The nanobody in this study covers a patch of a fungal Dopa 4,5-dioxygenase where two parts of the chain meet: a helix and its following loop near the N-terminus, and a short helix with flanking loops near the C-terminus. Every structure and outcome here is computed, with no assay behind it.

The target: MGWDLSELKEFHFHVYFFQNNKASRDKAHQLRKDIEQLTAEGHFVAVPLKNAFNEEPRGPHPCGSFEVWCPREYLSQVLSFFILNRRGLSILIHPLSRHEVLDHTERSMWLGTPYPLDITALQEELDEVPFQYPELGLGYSAK

The starting nanobody: QVQLQESGGGLVQPGGSLRLSCAASGTDFIIRFMGWYRQAPGKERELVASIYVNGVTNYAESVEGRFTISRDNVKNTLYLQMNSLKPEDTAMYYCRDILDDSWGQGTQVTVSS

Structure prediction before any mutation:
């Protein structure tokens, strides 16, 4: 049995909110602004997806959501931020591997209340790990 | 809409140096992730160096130790200091806002004796 403790190198945080509830939606907007601010100030590397603040269900996500990509090198810092500052919103944390369904089910973690995902929107296996920001030289692109 | 303009290219002898600049306009926000790419004739465009807003850099192996990427966040300007230039560095060099997928028009660098 071989252990590959470095196999998982990139992660998503999916922040969920109830899009028809103003207070919930406002918390999500503020949380995204906080992440963008902390990143711009250089506190860690995490990439909120520029155009994916979803105010309706999309893909596997059953309600409003936004995604933050995080390389392994900064996972503890980003995780610590969300643990302390999620404002009661539920957050899915999953790895980015070739096994998309497993990543969102057996291999995932939740902060707060877990929500049912539409796994029919996911692929069971990808041809390769998804390289989202290889230009950073972090995570799967680390030398 | 972000607009990028490269400058500083030219003809230089092997072993020489050049400094490229890329000025960004059309935004009041600090561009979080910028990079230099190059494309030699008949080849695909390749990443040369990138820099994130927090100062984290990444270099292609072929230029590491010779090129230095830097940025001025106040001016939204990206720089590439190229030292110890080799003929194989000859290419059109492009500035990119990586997250916005915006490109400059490029500046030619030619290294020949």
């Amino acid at each position: 049995m071989g252990w590959d403790l470095s196999e998982l190198k990139e992660f998503h945080f999916h922040v969920y909110f109830f899009q028809n509830n103003k207070a919930s939606r406002d918390k999500a907007h503020q949380l995204r602004k906080d992440i963008e601010q902390l990143t711009a100030e250089g506190h860690f590397v995490a990439v909120p997806l520029k155009n994916a603040f979803n105010e309706e269900p999309r893909g596997p996500h059953p309600c409003g959501s936004f995604e933050v990509w995080c390389p392994r090198e900064y996972l503890s810092q980003v995780l610590s931020f969300f643990i302390l500052n999620r404002r009661g919103l539920s957050i899915l944390i999953h790895p980015l591997s070739r096994h998309e369904v497993l990543d969102h089910t057996e291999r995932s973690m939740w902060l707060g209340t877990p929500y049912p995902l539409d796994i029919t929107a996911l692929q069971e296996e990808l041809d390769e790990v998804p390289f989202q920001y290889p230009e950073l030289g972090l995570g799967y692109s680390a030398k | 809409q972000v607009q990028l303009q490269e400058s500083g290219g030219g003809l230089v002898q092997p072993g020489g140096s050049l400094r490229l600049s890329c000025a960004a306009s059309g935004t009041d926000f600090i561009i979080r992730f910028m990079g230099w790419y190059r494309q030699a004739p008949g080849k695909e465009r390749e990443l040369v160096a990138s820099i994130y807003v927090n100062g984290v850099t990444n270099y292609a192996e072929s230029v590491e130790g010779r090129f230095t990427i830097s940025r001025d966040n106040v001016k939204n300007t990206l720089y590439l200091q190229m030292n110890s230039l080799k003929p194989e560095d000859t290419a059109m060099y492009y500035c990119r806002d990586i997250l916005d997928d915006s490109w400059g028009q490029g500046t030619q660098v030619t290294v020949s004796s």

Numbering is sequential along each chain, rather than by an antibody scheme. Mutations are always in the binder, and each variant is built on and compared with the running best.

## Tyrosines at 32 and 50

What happens with Arg32Tyr and Ser50Tyr? Arg32 grazes the target's Glu36 and Pro48, while Ser50 rests against its Glu135 and hydrogen-bonds to that residue's backbone.

The pair is predicted to diminish binding, and no reliable pose emerges. A ring may be too bulky at 50, though either mutation could be responsible.

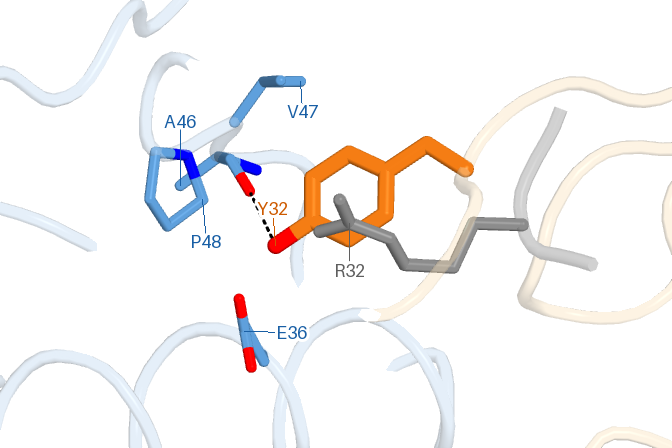
Arg32Tyr near target Glu36 and Pro48, with the old side chain gray, the new one orange and target residues blue. Throughout, dashed lines are the polar contacts of just the one model drawn; a bond that most other predictions lack is treated as absent in the text.

## Positions 50 and 99

How about the smaller step Ser50Thr, together with Leu99Arg? Ser50 bonds to the target's Glu135, and Leu99 lies against its Val47 and Tyr133.

The modelled interface deteriorates, leaving the pose uncertain. Threonine's extra methyl could crowd the site, or arginine's charge could suit Leu99's greasy neighbours poorly.

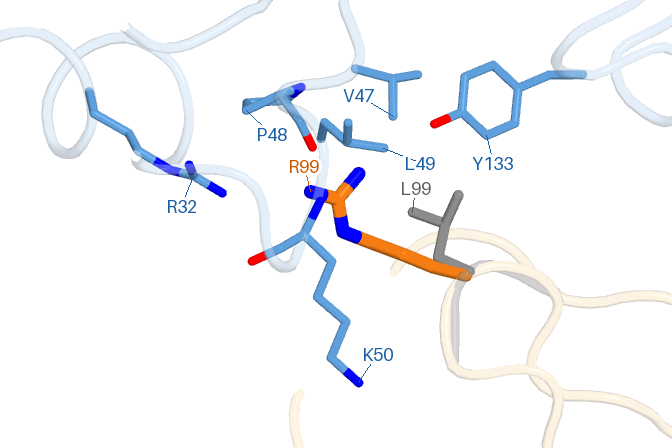
Leu99Arg, overlaid on the earlier pose, near target Val47, Lys50 and Tyr133.

## Positions 59 and 99

What do Tyr59Trp and Leu99Val do? Tyr59 hydrogen-bonds through its backbone to the target's Lys143, and Leu99 touches target Val47 and Tyr133.

This variant is predicted to bind more weakly and has no dependable pose. Valine may fall short of leucine's partners, but the tryptophan's effect cannot be separated out.

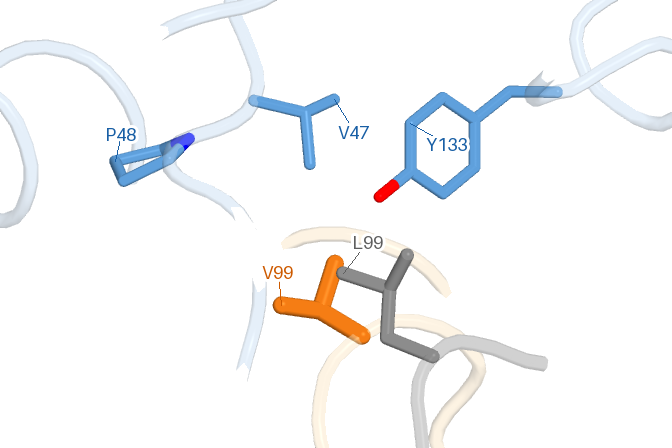
Leu99Val beside target Val47, Pro48 and Tyr133.

## Position 32 and the CDR2 tip

What comes of combining Arg32Leu, Val53Thr, Gly55Ile and Val56Glu? Val53 sits on the target's Thr39 and Ala40. Gly55 has no lasting contact, Arg32 only grazes the surface, and Val56 brushes target Val45, Tyr74 and Leu136.

The combination is predicted to boost binding and becomes the running best. Leu32 and Thr53 both meet target Ala40, and Ile55 covers Gly42, Phe44 and Val45. Glu56 hydrogen-bonds to target Tyr74 and leans on it and Leu138, although Asn58 loses touch with Gly137. Added nonpolar burial and the new bond probably help, but no single mutation can take the credit.

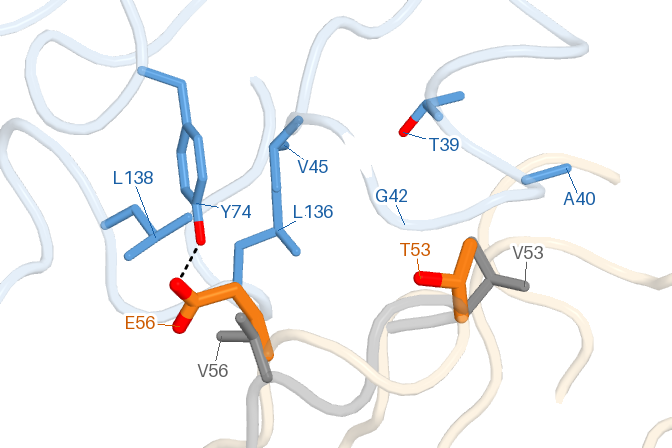
Val56Glu and Val53Thr with target Thr39, Ala40, Tyr74 and Leu138.

## Glutamine at 50

How does Ser50Gln fare alone? The serine holds a hydrogen bond to the backbone of target Glu135.

It is predicted to be severely damaging, with no credible pose. Glutamine can also donate hydrogen bonds, so length is the likely problem. Tyrosine and threonine, both larger than serine, also appeared in weaker designs.

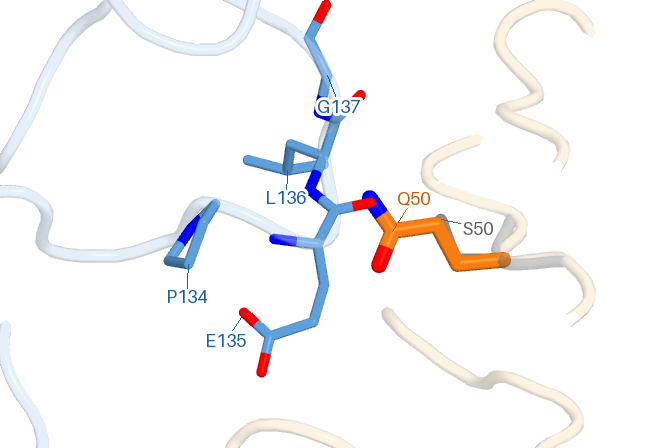
Ser50Gln, overlaid on the earlier pose, beside target Glu135 and Leu136.

## Positions 55 and 101

What follows from Ile55Lys and Asp101Ser? Ile55 covers the target's Gly42, Phe44 and Val45, whereas Asp101 scarcely reaches its Lys50.

Predicted binding drops sharply and the pose becomes unreliable. A charge on that nonpolar loop is a plausible cause, though losing an acid near target Lys50 may contribute.

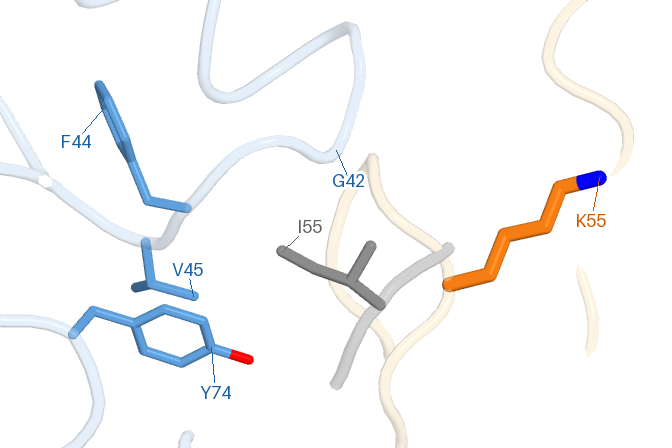
Ile55Lys, overlaid on the earlier pose, near target Gly42, Phe44 and Val45.

## Serine at 98

What is the effect of Ile98Ser? Ile98 presses against the target's Glu135.

The modelled interface deteriorates badly, and the nanobody has no convincing placement. Glutamate has a nonpolar stem beneath its charge, and serine is probably too small and polar to cover it.

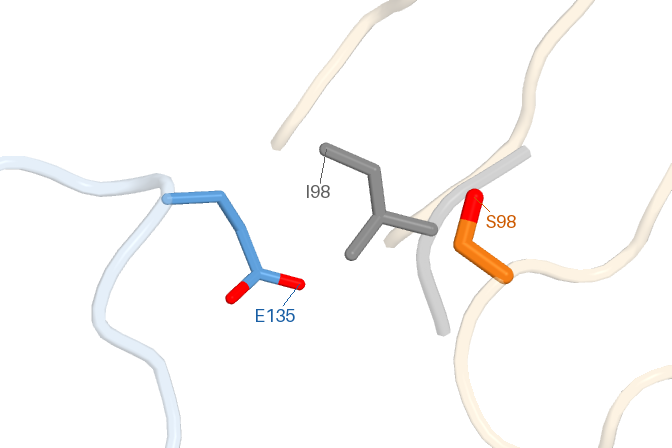
Ile98Ser next to target Glu135.

## Positions 33 and 101

How do two conservative mutations, Phe33Tyr and Asp101Glu, perform? Phe33 lies on the target's Glu135 and Leu136, and Asp101 is at the fringe near its Lys50.

The variant is predicted to bind far more weakly, without a trustworthy pose. There may be no room for a hydroxyl on the ring, but the longer acid is not cleared of blame.

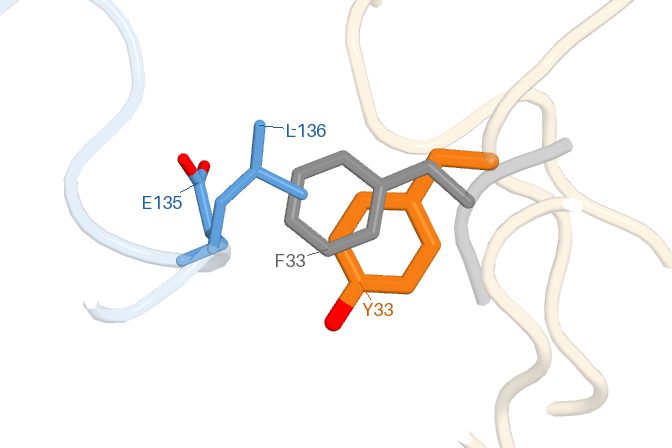
Phe33Tyr against target Glu135 and Leu136.

## Positions 33 and 58

What about Phe33Val with Asn58Leu? Both original residues touch the target's Leu136. Phe33 also meets Glu135, whose backbone accepts a hydrogen bond from Asn58.

Together they are predicted to diminish binding greatly, and no firm pose results. Valine offers less surface than a ring, and leucine's side chain cannot hydrogen-bond, so both could cost something.

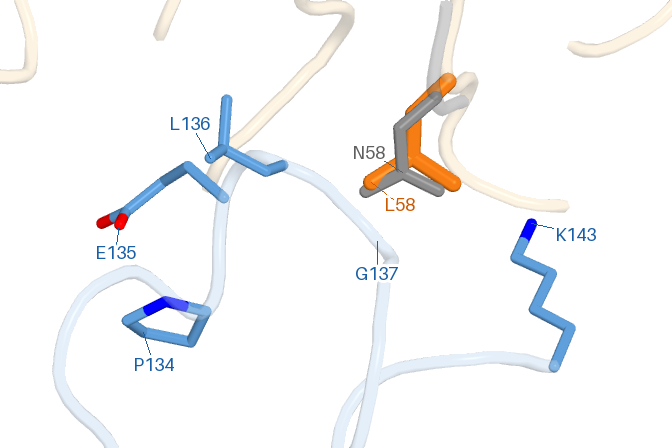
Asn58Leu near target Glu135, Leu136 and Gly137.

## The rings at 33 and 52

Where do Phe33Ile and Tyr52Glu lead? Phe33 contacts target Glu135 and Leu136. Tyr52 nestles among the target's Thr39, Val45, Val47 and Leu136, hydrogen-bonding to Thr39 and the backbone of Ala46.

The pair is predicted to be highly damaging, and the pose is unresolved. Placing an acid in that largely nonpolar pocket is likely costly, and losing the ring at 33 may add to it.

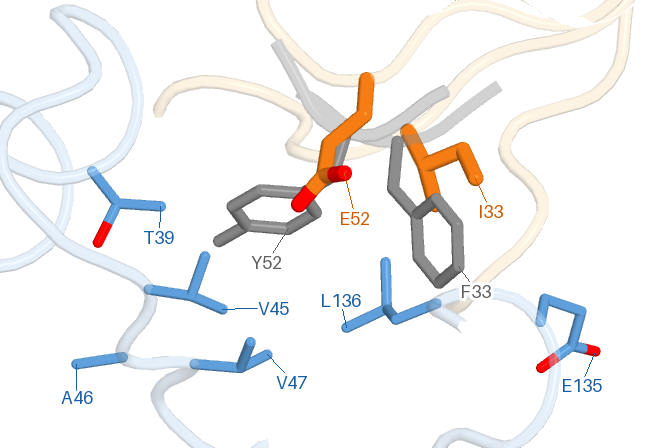
Tyr52Glu and Phe33Ile with target Thr39, Val45, Val47, Glu135 and Leu136.

## Glycine at 29

Does Phe29Gly make a difference? This CDR1 phenylalanine has no persistent contact with the target.

The modelled interface improves greatly, making this the running best. Gly29 has no steady contact either, so contacts do not explain the gain. Glycine might let the loop settle differently.

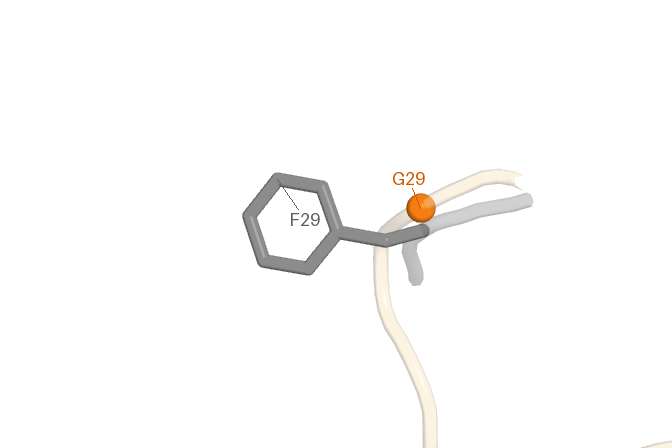
Phe29Gly, with no target residue close enough to draw.

## Arginines at 55 and 56

What do Ile55Arg and Glu56Arg bring? Ile55 now touches the target's Tyr74 as well as Gly42, Phe44 and Val45. Glu56 bonds to Tyr74 and rests on Leu138.

Binding is predicted to be much weaker, with no secure pose. As with lysine at 55, positive charge may suit this patch poorly, though neither variant tests that position alone.

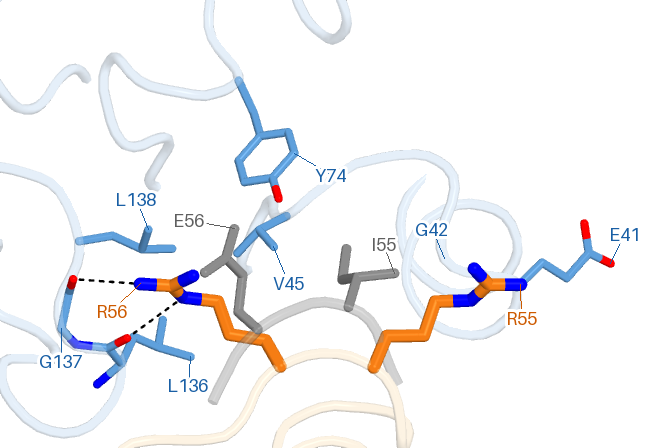
Glu56Arg and Ile55Arg near target Gly42, Val45, Tyr74 and Leu138.

## Positions 32 and 53

How do Leu32Trp and Thr53Ala play out? Leu32 lies on the target's Thr39 and Ala40, and Thr53 on Ala40.

The pair is predicted to be advantageous and joins the running best. Trp32 keeps both helix contacts, while Ala53 only skims the surface. Tyr52 regains packing against target Thr39, and Glu64 recovers a salt bridge to Lys143. The broad ring may cover the helix better while alanine makes room.

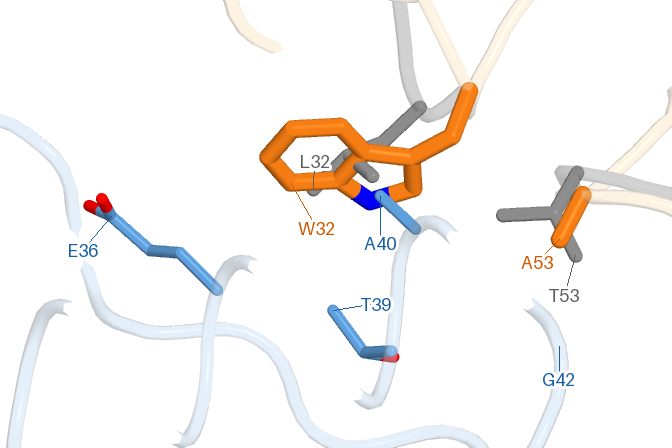
Leu32Trp and Thr53Ala beside target Thr39 and Ala40.

## Phenylalanine at 96

What does Arg96Phe change? Arg96 forms a salt bridge with the target's Glu135.

It is predicted to diminish binding steeply. Phe96 makes no stable contact, and although the binder's Tyr37 picks up a hydrogen bond to Glu135, that apparently cannot replace a positive partner for the acid.

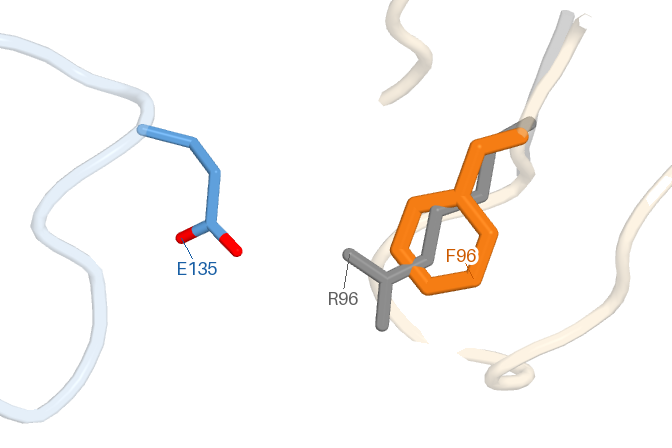
Arg96Phe near target Glu135.

## Phenylalanine at 99

How does Leu99Phe compare? The leucine contacts target Val47 and Tyr133.

The mutation is predicted to be tolerated, with essentially no change, so Leu99 stays. Phe99 keeps Val47 and trades Tyr133 for target Lys50, to which the backbone of Asp100 now hydrogen-bonds. The gains and losses seem to cancel.

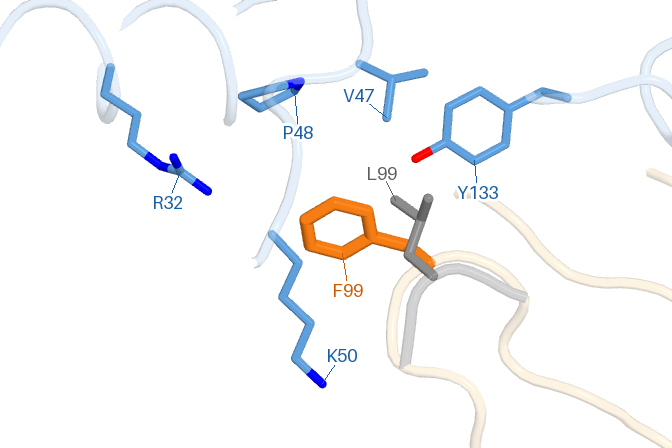
Leu99Phe among target Val47, Lys50 and Tyr133.

## Positions 32, 53, 56 and 58

What results from Trp32Leu, Ala53Ser, Glu56Val and Asn58Glu? Trp32 covers the target's Thr39 and Ala40, which Ala53 skims. Glu56 hydrogen-bonds to target Tyr74, and Asn58 to the backbone of Glu135.

The modelled interface deteriorates drastically, leaving no reliable pose. Leu32 and Val56 both occurred in earlier running bests, which casts suspicion on Glu58, an acid placed beside the target's own. All four could contribute, however.

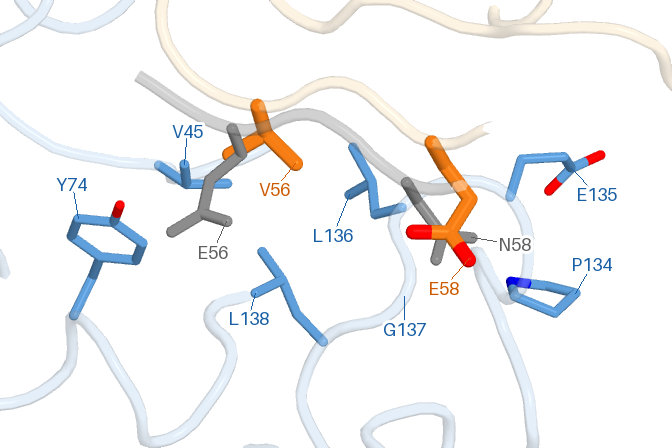
Asn58Glu and Glu56Val near target Tyr74, Glu135 and Leu136.

## What the predictions favor

The best design overall carries Phe29Gly, Arg32Trp, Val53Ala, Gly55Ile and Val56Glu. It has a confidently modelled interface and is predicted to bind far more tightly than the starting nanobody.

Its sequence: QVQLQESGGGLVQPGGSLRLSCAASGTDGIIWFMGWYRQAPGKERELVASIYANIETNYAESVEGRFTISRDNVKNTLYLQMNSLKPEDTAMYYCRDILDDSWGQGTQVTVSS

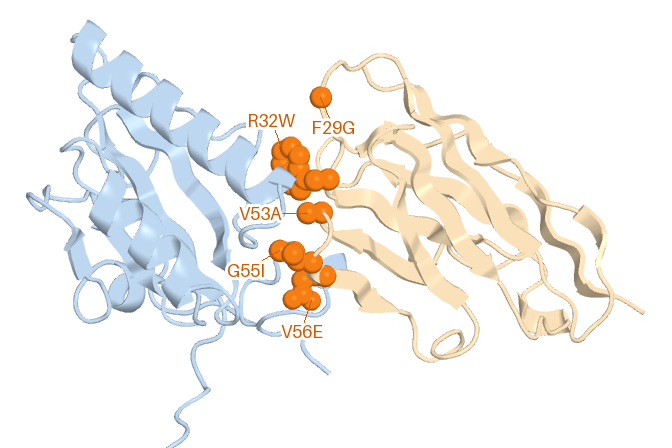
The final complex, with the target pale blue, the binder pale orange and side chains that differ from the start as orange spheres.

The predictions favor a binder that surrounds the target's Glu135 with a positive charge at 96, a small hydrogen-bond donor at 50 and a sizeable nonpolar side chain at 98. Single mutations support each of these. The binder's Phe33 and Asn58 complete that site, and Tyr52 fills the neighbouring pocket, though all three were changed only alongside other residues.

Further out, the favored design pairs a large ring at 32 with a small residue at 53 over target Thr39 and Ala40. It has a nonpolar side chain at 55 and a hydrogen-bonding partner for target Tyr74 at 56. Leucine and phenylalanine both serve at 99, and glycine is preferred to phenylalanine at 29 for reasons that remain unclear.

The clearest things to avoid are lengthening 50, making 98 small and polar, and removing the charge at 96. With less certainty, the predictions also argue against replacing Phe33, putting acids at 52 or 58, and adding positive charge at 55.